Interviewer: The target is the Phage-Barnase-EndoU-ColicinE5/D-RelE like nuclease 2 domain-containing protein from Candidatus Pacearchaeota.

Target sequence: MVRGDIVFEVDDRNGKKIRLTKKQWRHITKYHRYMANYLEEIKETLIDPIRITDSLYDEKVRYHFTYLKHISHSKKYLLVAVRYLNGEGFVVTAYLEKNIK

Starting nanobody sequence: QWQLVESGGGLVQAGGSLRLSCTASGFTFDISLRGWYRQTAGNEREWVAFILDDDDTSYADSVKGRFTISRDNAKNTVYLQMNSLKPEDTAVYYCAALSVSTGRISWGQGTPVTVSS

Backbone model:
Amino acid sequence: MVRGDIVFEVDDRNGKKIRLTKKQWRHITKYHRYMANYLEEIKETLIDPIRITDSLYDEKVRYHFTYLKHISHSKKYLLVAVRYLNGEGFVVTAYLEKNIK
Amino acid sequence: QWQLVESGGGLVQAGGSLRLSCTASGFTFDISLRGWYRQTAGNEREWVAFILDDDDTSYADSVKGRFTISRDNAKNTVYLQMNSLKPEDTAVYYCAALSVSTGRISWGQGTPVTVSS
Repeated sequence: MVRGDIVFEVDDRNGKKIRLTKKQWRHITKYHRYMANYLEEIKETLIDPIRITDSLYDEKVRYHFTYLKHISHSKKYLLVAVRYLNGEGFVVTAYLEKNIK
Repeated sequence: QWQLVESGGGLVQAGGSLRLSCTASGFTFDISLRGWYRQTAGNEREWVAFILDDDDTSYADSVKGRFTISRDNAKNTVYLQMNSLKPEDTAVYYCAALSVSTGRISWGQGTPVTVSS
């Protein structure tokens, strides 16, 4: 296993491994630069989301949410999109949103 | 576990340069990402730059083109070269390292940088 490909990995509340790859971290910080301030919150959202919703566009994707009450940003829901394959998950993207859905 | 120690901060006039250093000691093979954050009184800590263990780098828009992050693996040290400094760069600078296995960020003690006009 090549550690150089992974930024972090965690177990979700069901014991499934979710990984953030370097490729997807570069994508997230390219398109949502401010997410560099929320890397630990991305991890915490995967471990203990307040809500998980299904994607209408990709049956393998689920959106994990948490609420970041005390941040200065006007959008306070952190969304982390995870794609599941073969019982494991990979982070696809993350950003702040006004609302769940 | 590992510890991070910053150095290189100080007082500099606008337009000047500083080089910050961050040396990691202890068990470092679990670190996927090193970086720099900065903080002013009463504000949230703000990301400045990251370097990944494959030497890919990224920067906040406010420092891009003026700051360069680099690494010397033989010394377990990450550097932040800060050029064309502005009064707005005044902050306490913290180095950071992220554990692959836990996703936790570890912080150094902070090194103050003051840029006078």

Designer: All structures and outcomes here are computed predictions, untested by experiment.

Interviewer: Numbering each chain sequentially, how would the binder fare with V100A in CDR3?

Designer: Likely far better than the start, which has no reliable pose. Ala100 rests against target Val2, and its backbone hydrogen-bonds to that of Glu9 in a target strand. A smaller side chain may ease that pairing. This variant becomes the template, the best design so far, on which further edits are made.

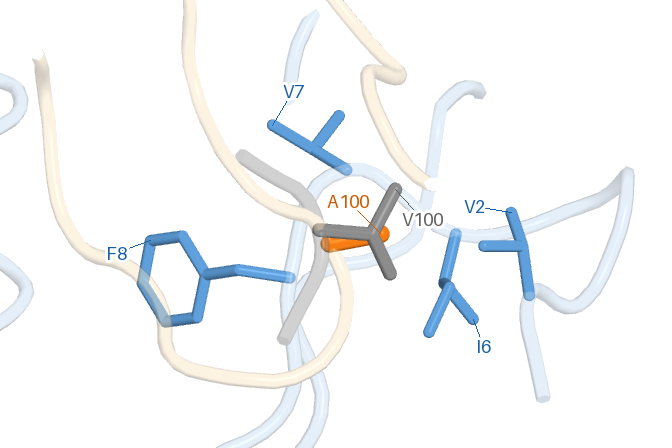
V100A with target Val2, Ile6, Val7 and Phe8, showing the old side chain in gray, the new in orange and target residues in blue. Throughout, dashed lines are the polar contacts of just the one model drawn; only those that persist from model to model count as bonds in the text.

Interviewer: Will S32D in CDR1 let the binder engage the target more strongly?

Designer: No, far less strongly, the prediction says. Ser32 lies against target Val7 and hydrogen-bonds to its backbone, whereas aspartate leaves the binder without a dependable placement. A larger, charged group that cannot donate a hydrogen bond probably fits poorly there.

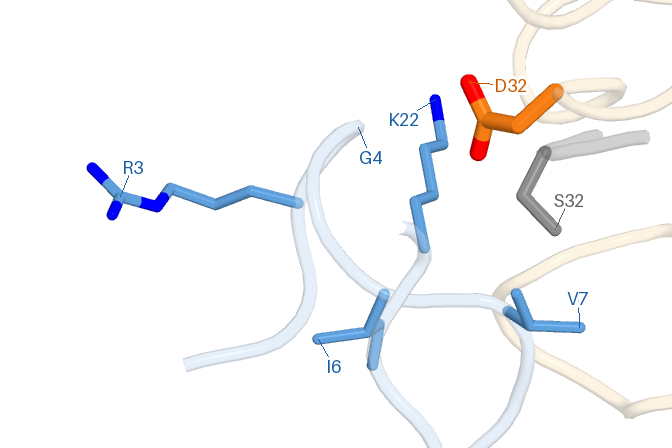
S32D with target Arg3, Gly4, Ile6, Val7 and Lys22.

Interviewer: After D54V in CDR2, does the binder attach better than before?

Designer: No, it is predicted to attach far less well. Asp54 forms a salt bridge with target Arg26, while valine finds no lasting partner. Binder Asp53 also loses its bridge to target Lys22, and binder Glu44 its hydrogen bond to target Ser72, so the acid may help position the whole binder.

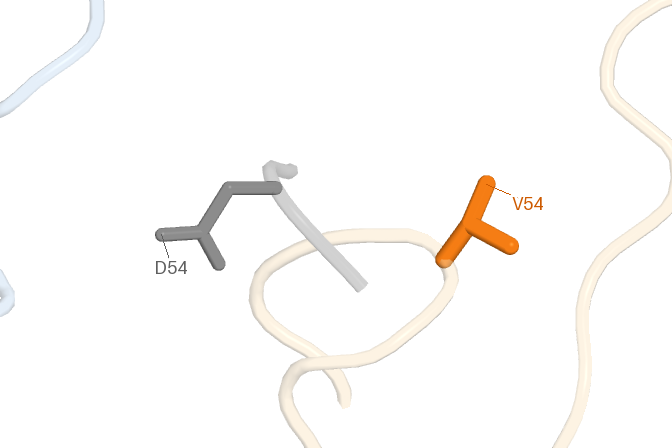
D54V, with the old binder laid onto the new pose and no target residue near enough to draw.

Interviewer: Were the binder to carry L52Y and D54R together, how would it fare?

Designer: Likely far worse than the template. Binder Leu52 normally leans on target Lys22 while Asp54 pairs with target Arg26, but this variant has no trustworthy pose. Arginine facing that positive helix could be repelled, though this step cannot separate its effect from the tyrosine's.

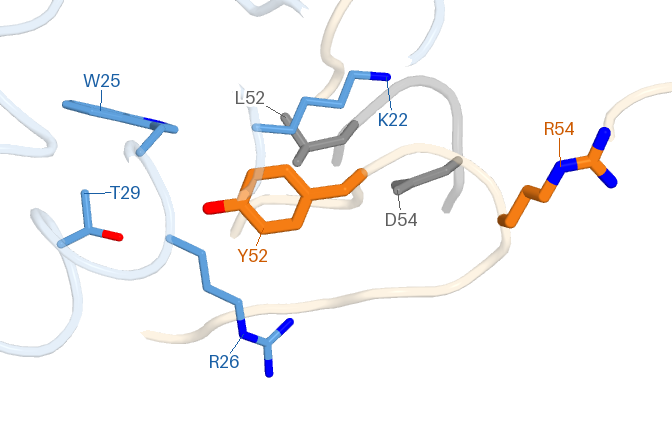
L52Y and D54R with target Lys22, Trp25, Arg26 and Thr29.

Interviewer: Will S58D in CDR2 strengthen the engagement?

Designer: Yes, stronger binding is predicted, and the edit joins the template. Ser58 has no consistent contact, whereas aspartate makes a salt bridge with target Arg33, plausibly the source of the gain. Elsewhere, binder Leu33 gains packing with target Trp25, and binder Glu44 a hydrogen bond to target Tyr38. Binder Trp47 and Phe50 lose their respective contacts with target Arg33 and Ala36.

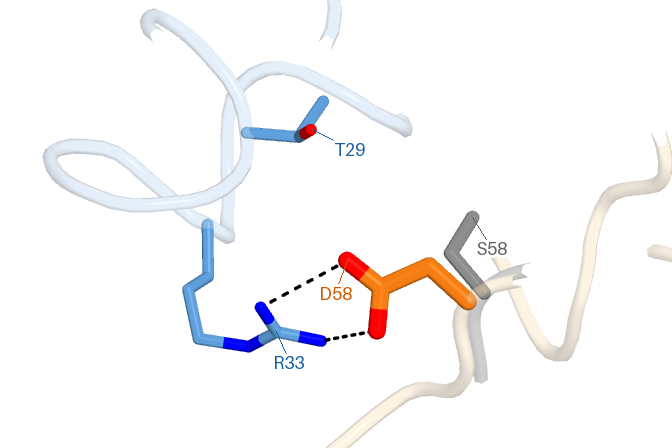
S58D with target Thr29 and Arg33.

Interviewer: Does the binder attach better after F29S in CDR1?

Designer: No, it is expected to attach about as before. Neither phenylalanine nor serine keeps in contact with the target, which may be why losing a whole ring matters so little. The template keeps Phe29.

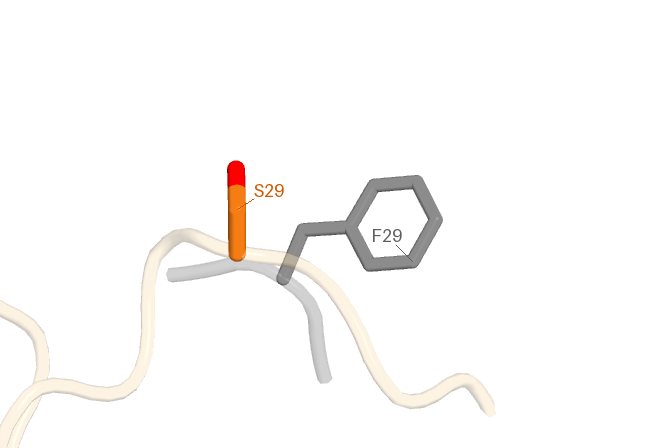
F29S, with no target residue near enough to draw.

Interviewer: How would a binder carrying F50E in CDR2 compare with the template?

Designer: Likely far worse. Phe50 sits against Trp25 on a target helix, and with glutamate no convincing complex emerges. A carboxylate is probably a poor substitute for a ring beside that broad, nonpolar surface.

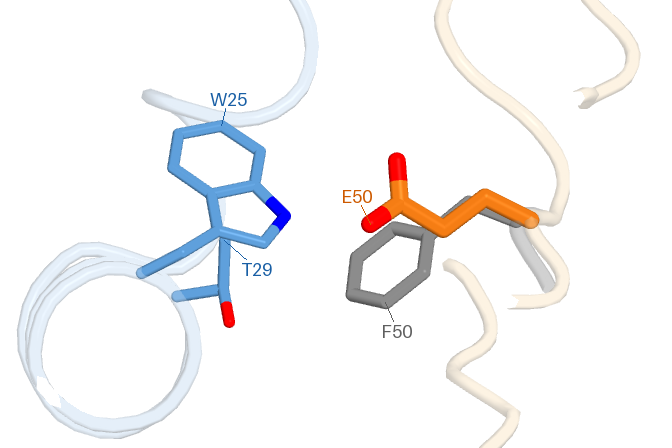
F50E laid onto the earlier design's pose, with target Trp25 and Thr29.

Interviewer: Will S32R with L98Y let the binder engage more strongly?

Designer: No, predicted binding is far weaker, with no reliable pose. In the template, Ser32 bonds to the backbone of target Val7, and Leu98 of CDR3 nestles among target Val7, Phe8 and Leu39. Both replacements are bulkier and could crowd this hydrophobic patch, but neither can be blamed individually.

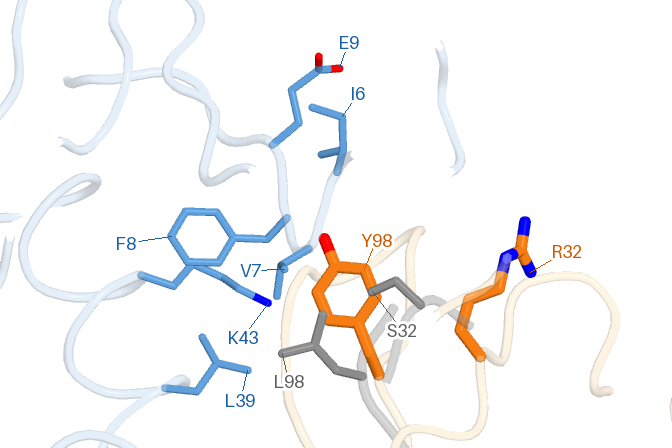
S32R and L98Y with target Ile6, Val7, Phe8, Glu9, Leu39 and Lys43.

Interviewer: After F50V and D58Q, does it attach better?

Designer: No, far less well in the prediction. Val50 fails to reach target Trp25, and binder Leu33 loses that contact too. Gln58 trades the salt bridge with target Arg33 for hydrogen bonds to target Trp25 and Thr29, while binder Trp47 settles against that arginine. The new contacts apparently do not compensate, though each edit's share is unknown.

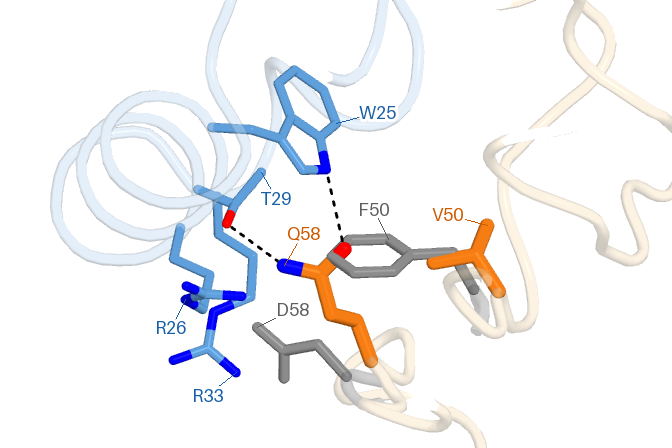
F50V and D58Q with target Trp25, Arg26, Thr29 and Arg33.

Interviewer: Were the binder to carry A100V, restoring the starting residue, how would it fare?

Designer: Likely worse than the template. Valine keeps the backbone bond to target Glu9 and touches target Arg3, but binder Leu33 parts from target Leu39, and binder Glu44 from target Tyr38. So valine permits the backbone pairing, but its branched side chain may disturb the fit elsewhere.

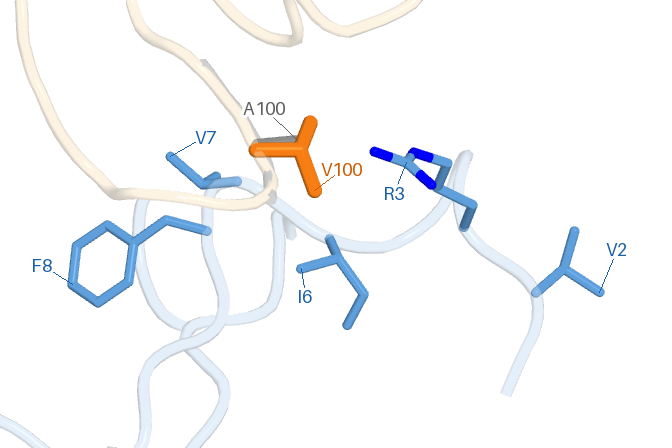
A100V with target Val2, Arg3, Ile6, Val7 and Phe8.

Interviewer: Will L33W in CDR1 plus T102K in CDR3 give stronger engagement?

Designer: No, it is expected to be far weaker, and the binder's placement becomes uncertain. Binder Leu33 fits against target Trp25 and Leu39, while Thr102 only grazes target Glu9, Val10 and Lys43. Tryptophan may be too large for the leucine's place, but the new lysine could also contribute.

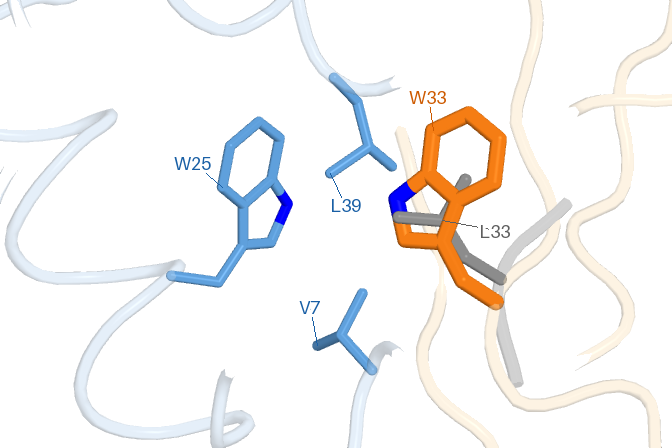
L33W with target Val7, Trp25 and Leu39.

Interviewer: Does the binder attach better after I105V in CDR3?

Designer: No, the prediction is about as before. Both side chains lie against target Glu40, so isoleucine's extra carbon seems to add little. The template keeps Ile105.

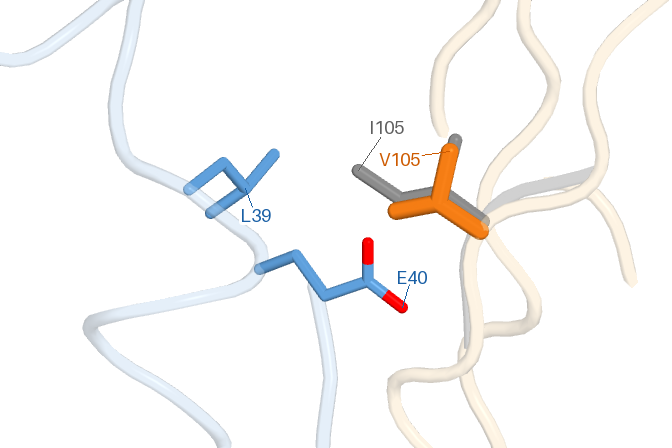
I105V with target Leu39 and Glu40.

Interviewer: How would it fare with G103D, also in CDR3?

Designer: Likely far worse than the template. Gly103 just brushes target Phe8, Glu9 and Lys43, and the aspartate variant has no dependable pose despite that nearby lysine. The loop may need glycine's small size or backbone flexibility.

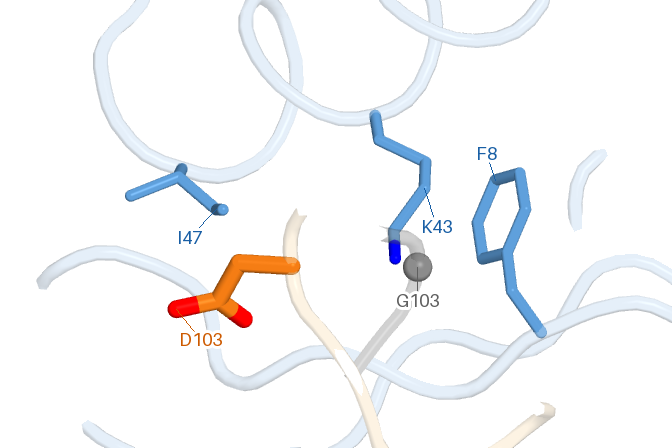
G103D with target Phe8, Lys43 and Ile47.

Interviewer: Will D54Y let it engage more strongly?

Designer: No, far less strongly, as modelled. Tyrosine cannot reproduce the salt bridge from Asp54 to target Arg26, and no credible complex results. Taken with the valine variant, this suggests that the position needs negative charge.

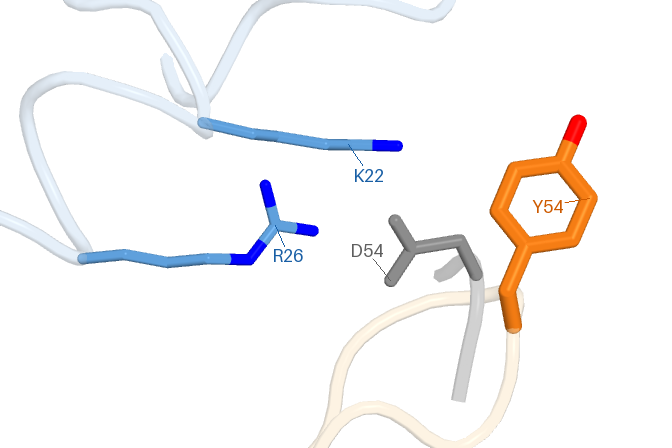
D54Y laid onto the earlier design's pose, with target Lys22 and Arg26.

Interviewer: After F50M, does the binder attach better?

Designer: No, it is predicted to attach far less well. Methionine still meets target Trp25, and binder Asp54 gains a bridge to target Lys22, but binder Leu33 loses contact with target Trp25 and Leu39. Being hydrophobic seems insufficient here, and phenylalanine's rigid ring may also support the neighboring packing.

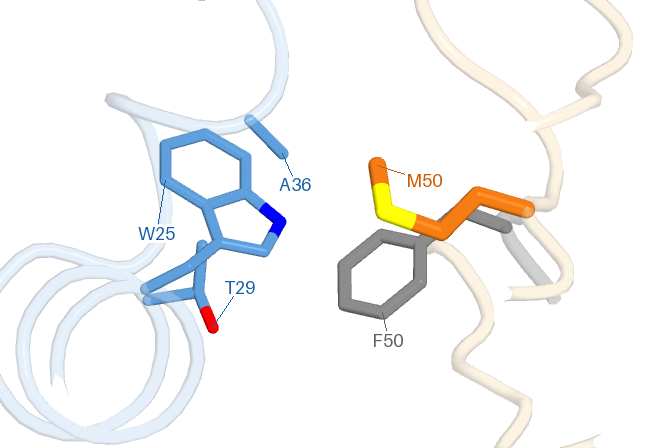
F50M with target Trp25, Thr29 and Ala36.

Interviewer: Were it to carry G103W, how would it compare?

Designer: Likely worse than the template. Where glycine hardly makes contact, tryptophan spreads over target Arg3, Ile6, Val7, Phe8 and Glu9, and its backbone bonds to target Lys43. However, binder Ala100 loses its backbone bond to target Glu9. Binder Asp54 also switches from target Arg26 to Lys22, as binder Phe50 meets that arginine. The added bulk appears to come at the cost of the strand pairing.

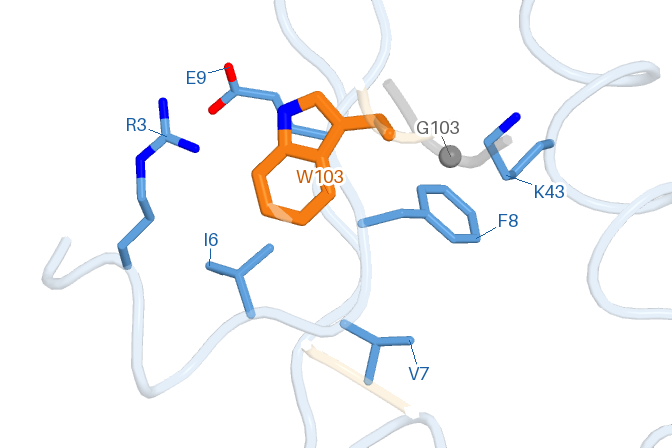
G103W with target Arg3, Ile6, Val7, Phe8, Glu9 and Lys43.

Interviewer: Will D53N in CDR2 let it engage more strongly?

Designer: No, about as strongly by prediction, so the template keeps Asp53. Its salt bridge to target Lys22 becomes a hydrogen bond with asparagine. Binder Asp54 leaves target Arg26 to bridge to that lysine, and binder Phe50 gains contact with the arginine. The neighboring acid may cover for the missing charge.

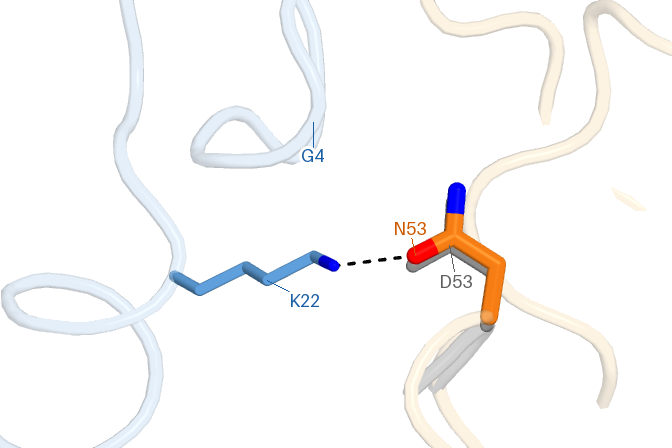
D53N with target Gly4 and Lys22.

Interviewer: After Y59R in CDR2 and I105M, does it attach better?

Designer: Yes, it is predicted to attach better, and both edits enter the template. Met105 keeps isoleucine's contact with target Glu40, adds a hydrogen bond to it through the binder backbone, and reaches target Leu39. Arg59 retains tyrosine's backbone bond to target Arg33, and binder Lys64 no longer sits close to that like charge. Fuller packing and less repulsion could both help, but neither edit can take the credit alone.

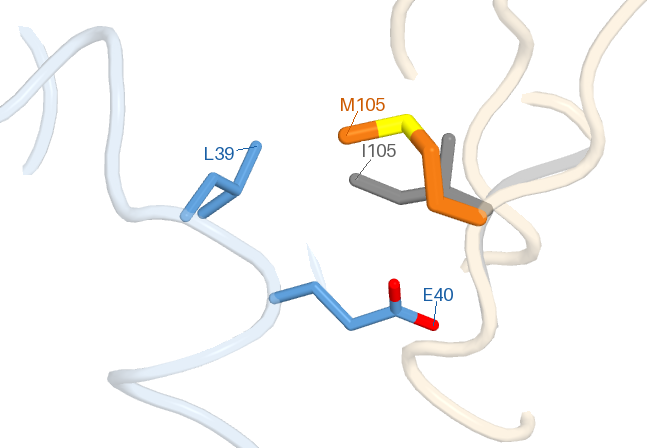
I105M with target Leu39 and Glu40.

Interviewer: How would the binder fare with S32W?

Designer: Likely far worse than the template. Serine tucks against target Val7 and bonds to its backbone, while tryptophan leaves the pose unresolved. As with aspartate and arginine, there is probably too little room.

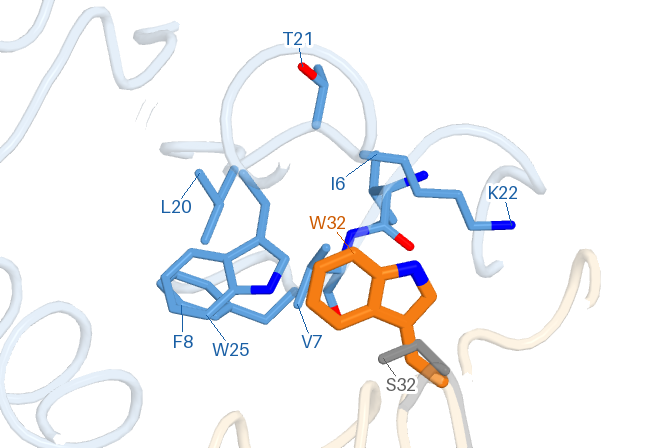
S32W laid onto the earlier design's pose, with target residues including Ile6, Val7, Phe8, Lys22 and Trp25.

Interviewer: Which design ranks best overall?

Designer: The one carrying S58D, Y59R, V100A and I105M. It is predicted to be far better than the start, with a confidently modelled interface.

Its sequence: QWQLVESGGGLVQAGGSLRLSCTASGFTFDISLRGWYRQTAGNEREWVAFILDDDDTDRADSVKGRFTISRDNAKNTVYLQMNSLKPEDTAVYYCAALSASTGRMSWGQGTPVTVSS

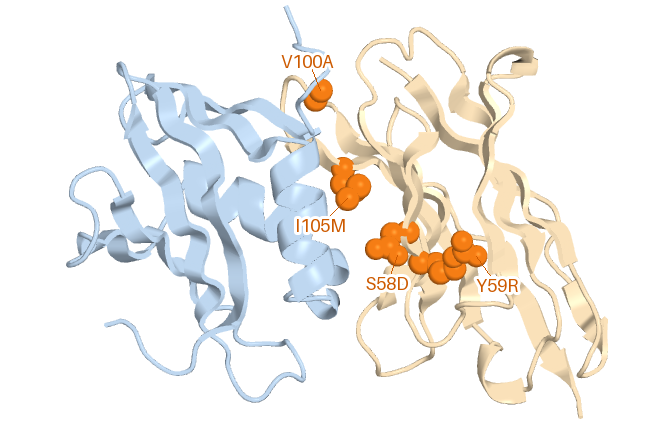
The whole final complex, with the target pale blue, the binder pale orange and side chains that differ from the start as orange spheres.

Interviewer: What does this target want from a binder?

Designer: The predictions favor acids facing its positive helical residues. Binder Asp53 pairs with target Lys22, binder Asp54 and Asp56 with target Arg26, and binder Asp58 and Asp61 with target Arg33. Aspartate is preferred at 54 and 58, while 53 tolerates asparagine.

They also favor closely fitted hydrophobic packing: binder Phe50 and Leu33 on target Trp25, and binder Leu98 among target Val7, Phe8 and Leu39. Binder Met105 reaches that leucine too, and is favored in combination with Arg59. Framework residues Tyr37, Glu44 and Trp47 add hydrogen bonds, though no step varies them.

Along the target strand from Val7 to Glu9, the predictions favor small binder residues that leave room for backbone hydrogen bonds: Ser32, Ala100 and Gly103. They argue against bulk or charge at 32 and 103, replacing the ring at 50, and removing the acid at 54.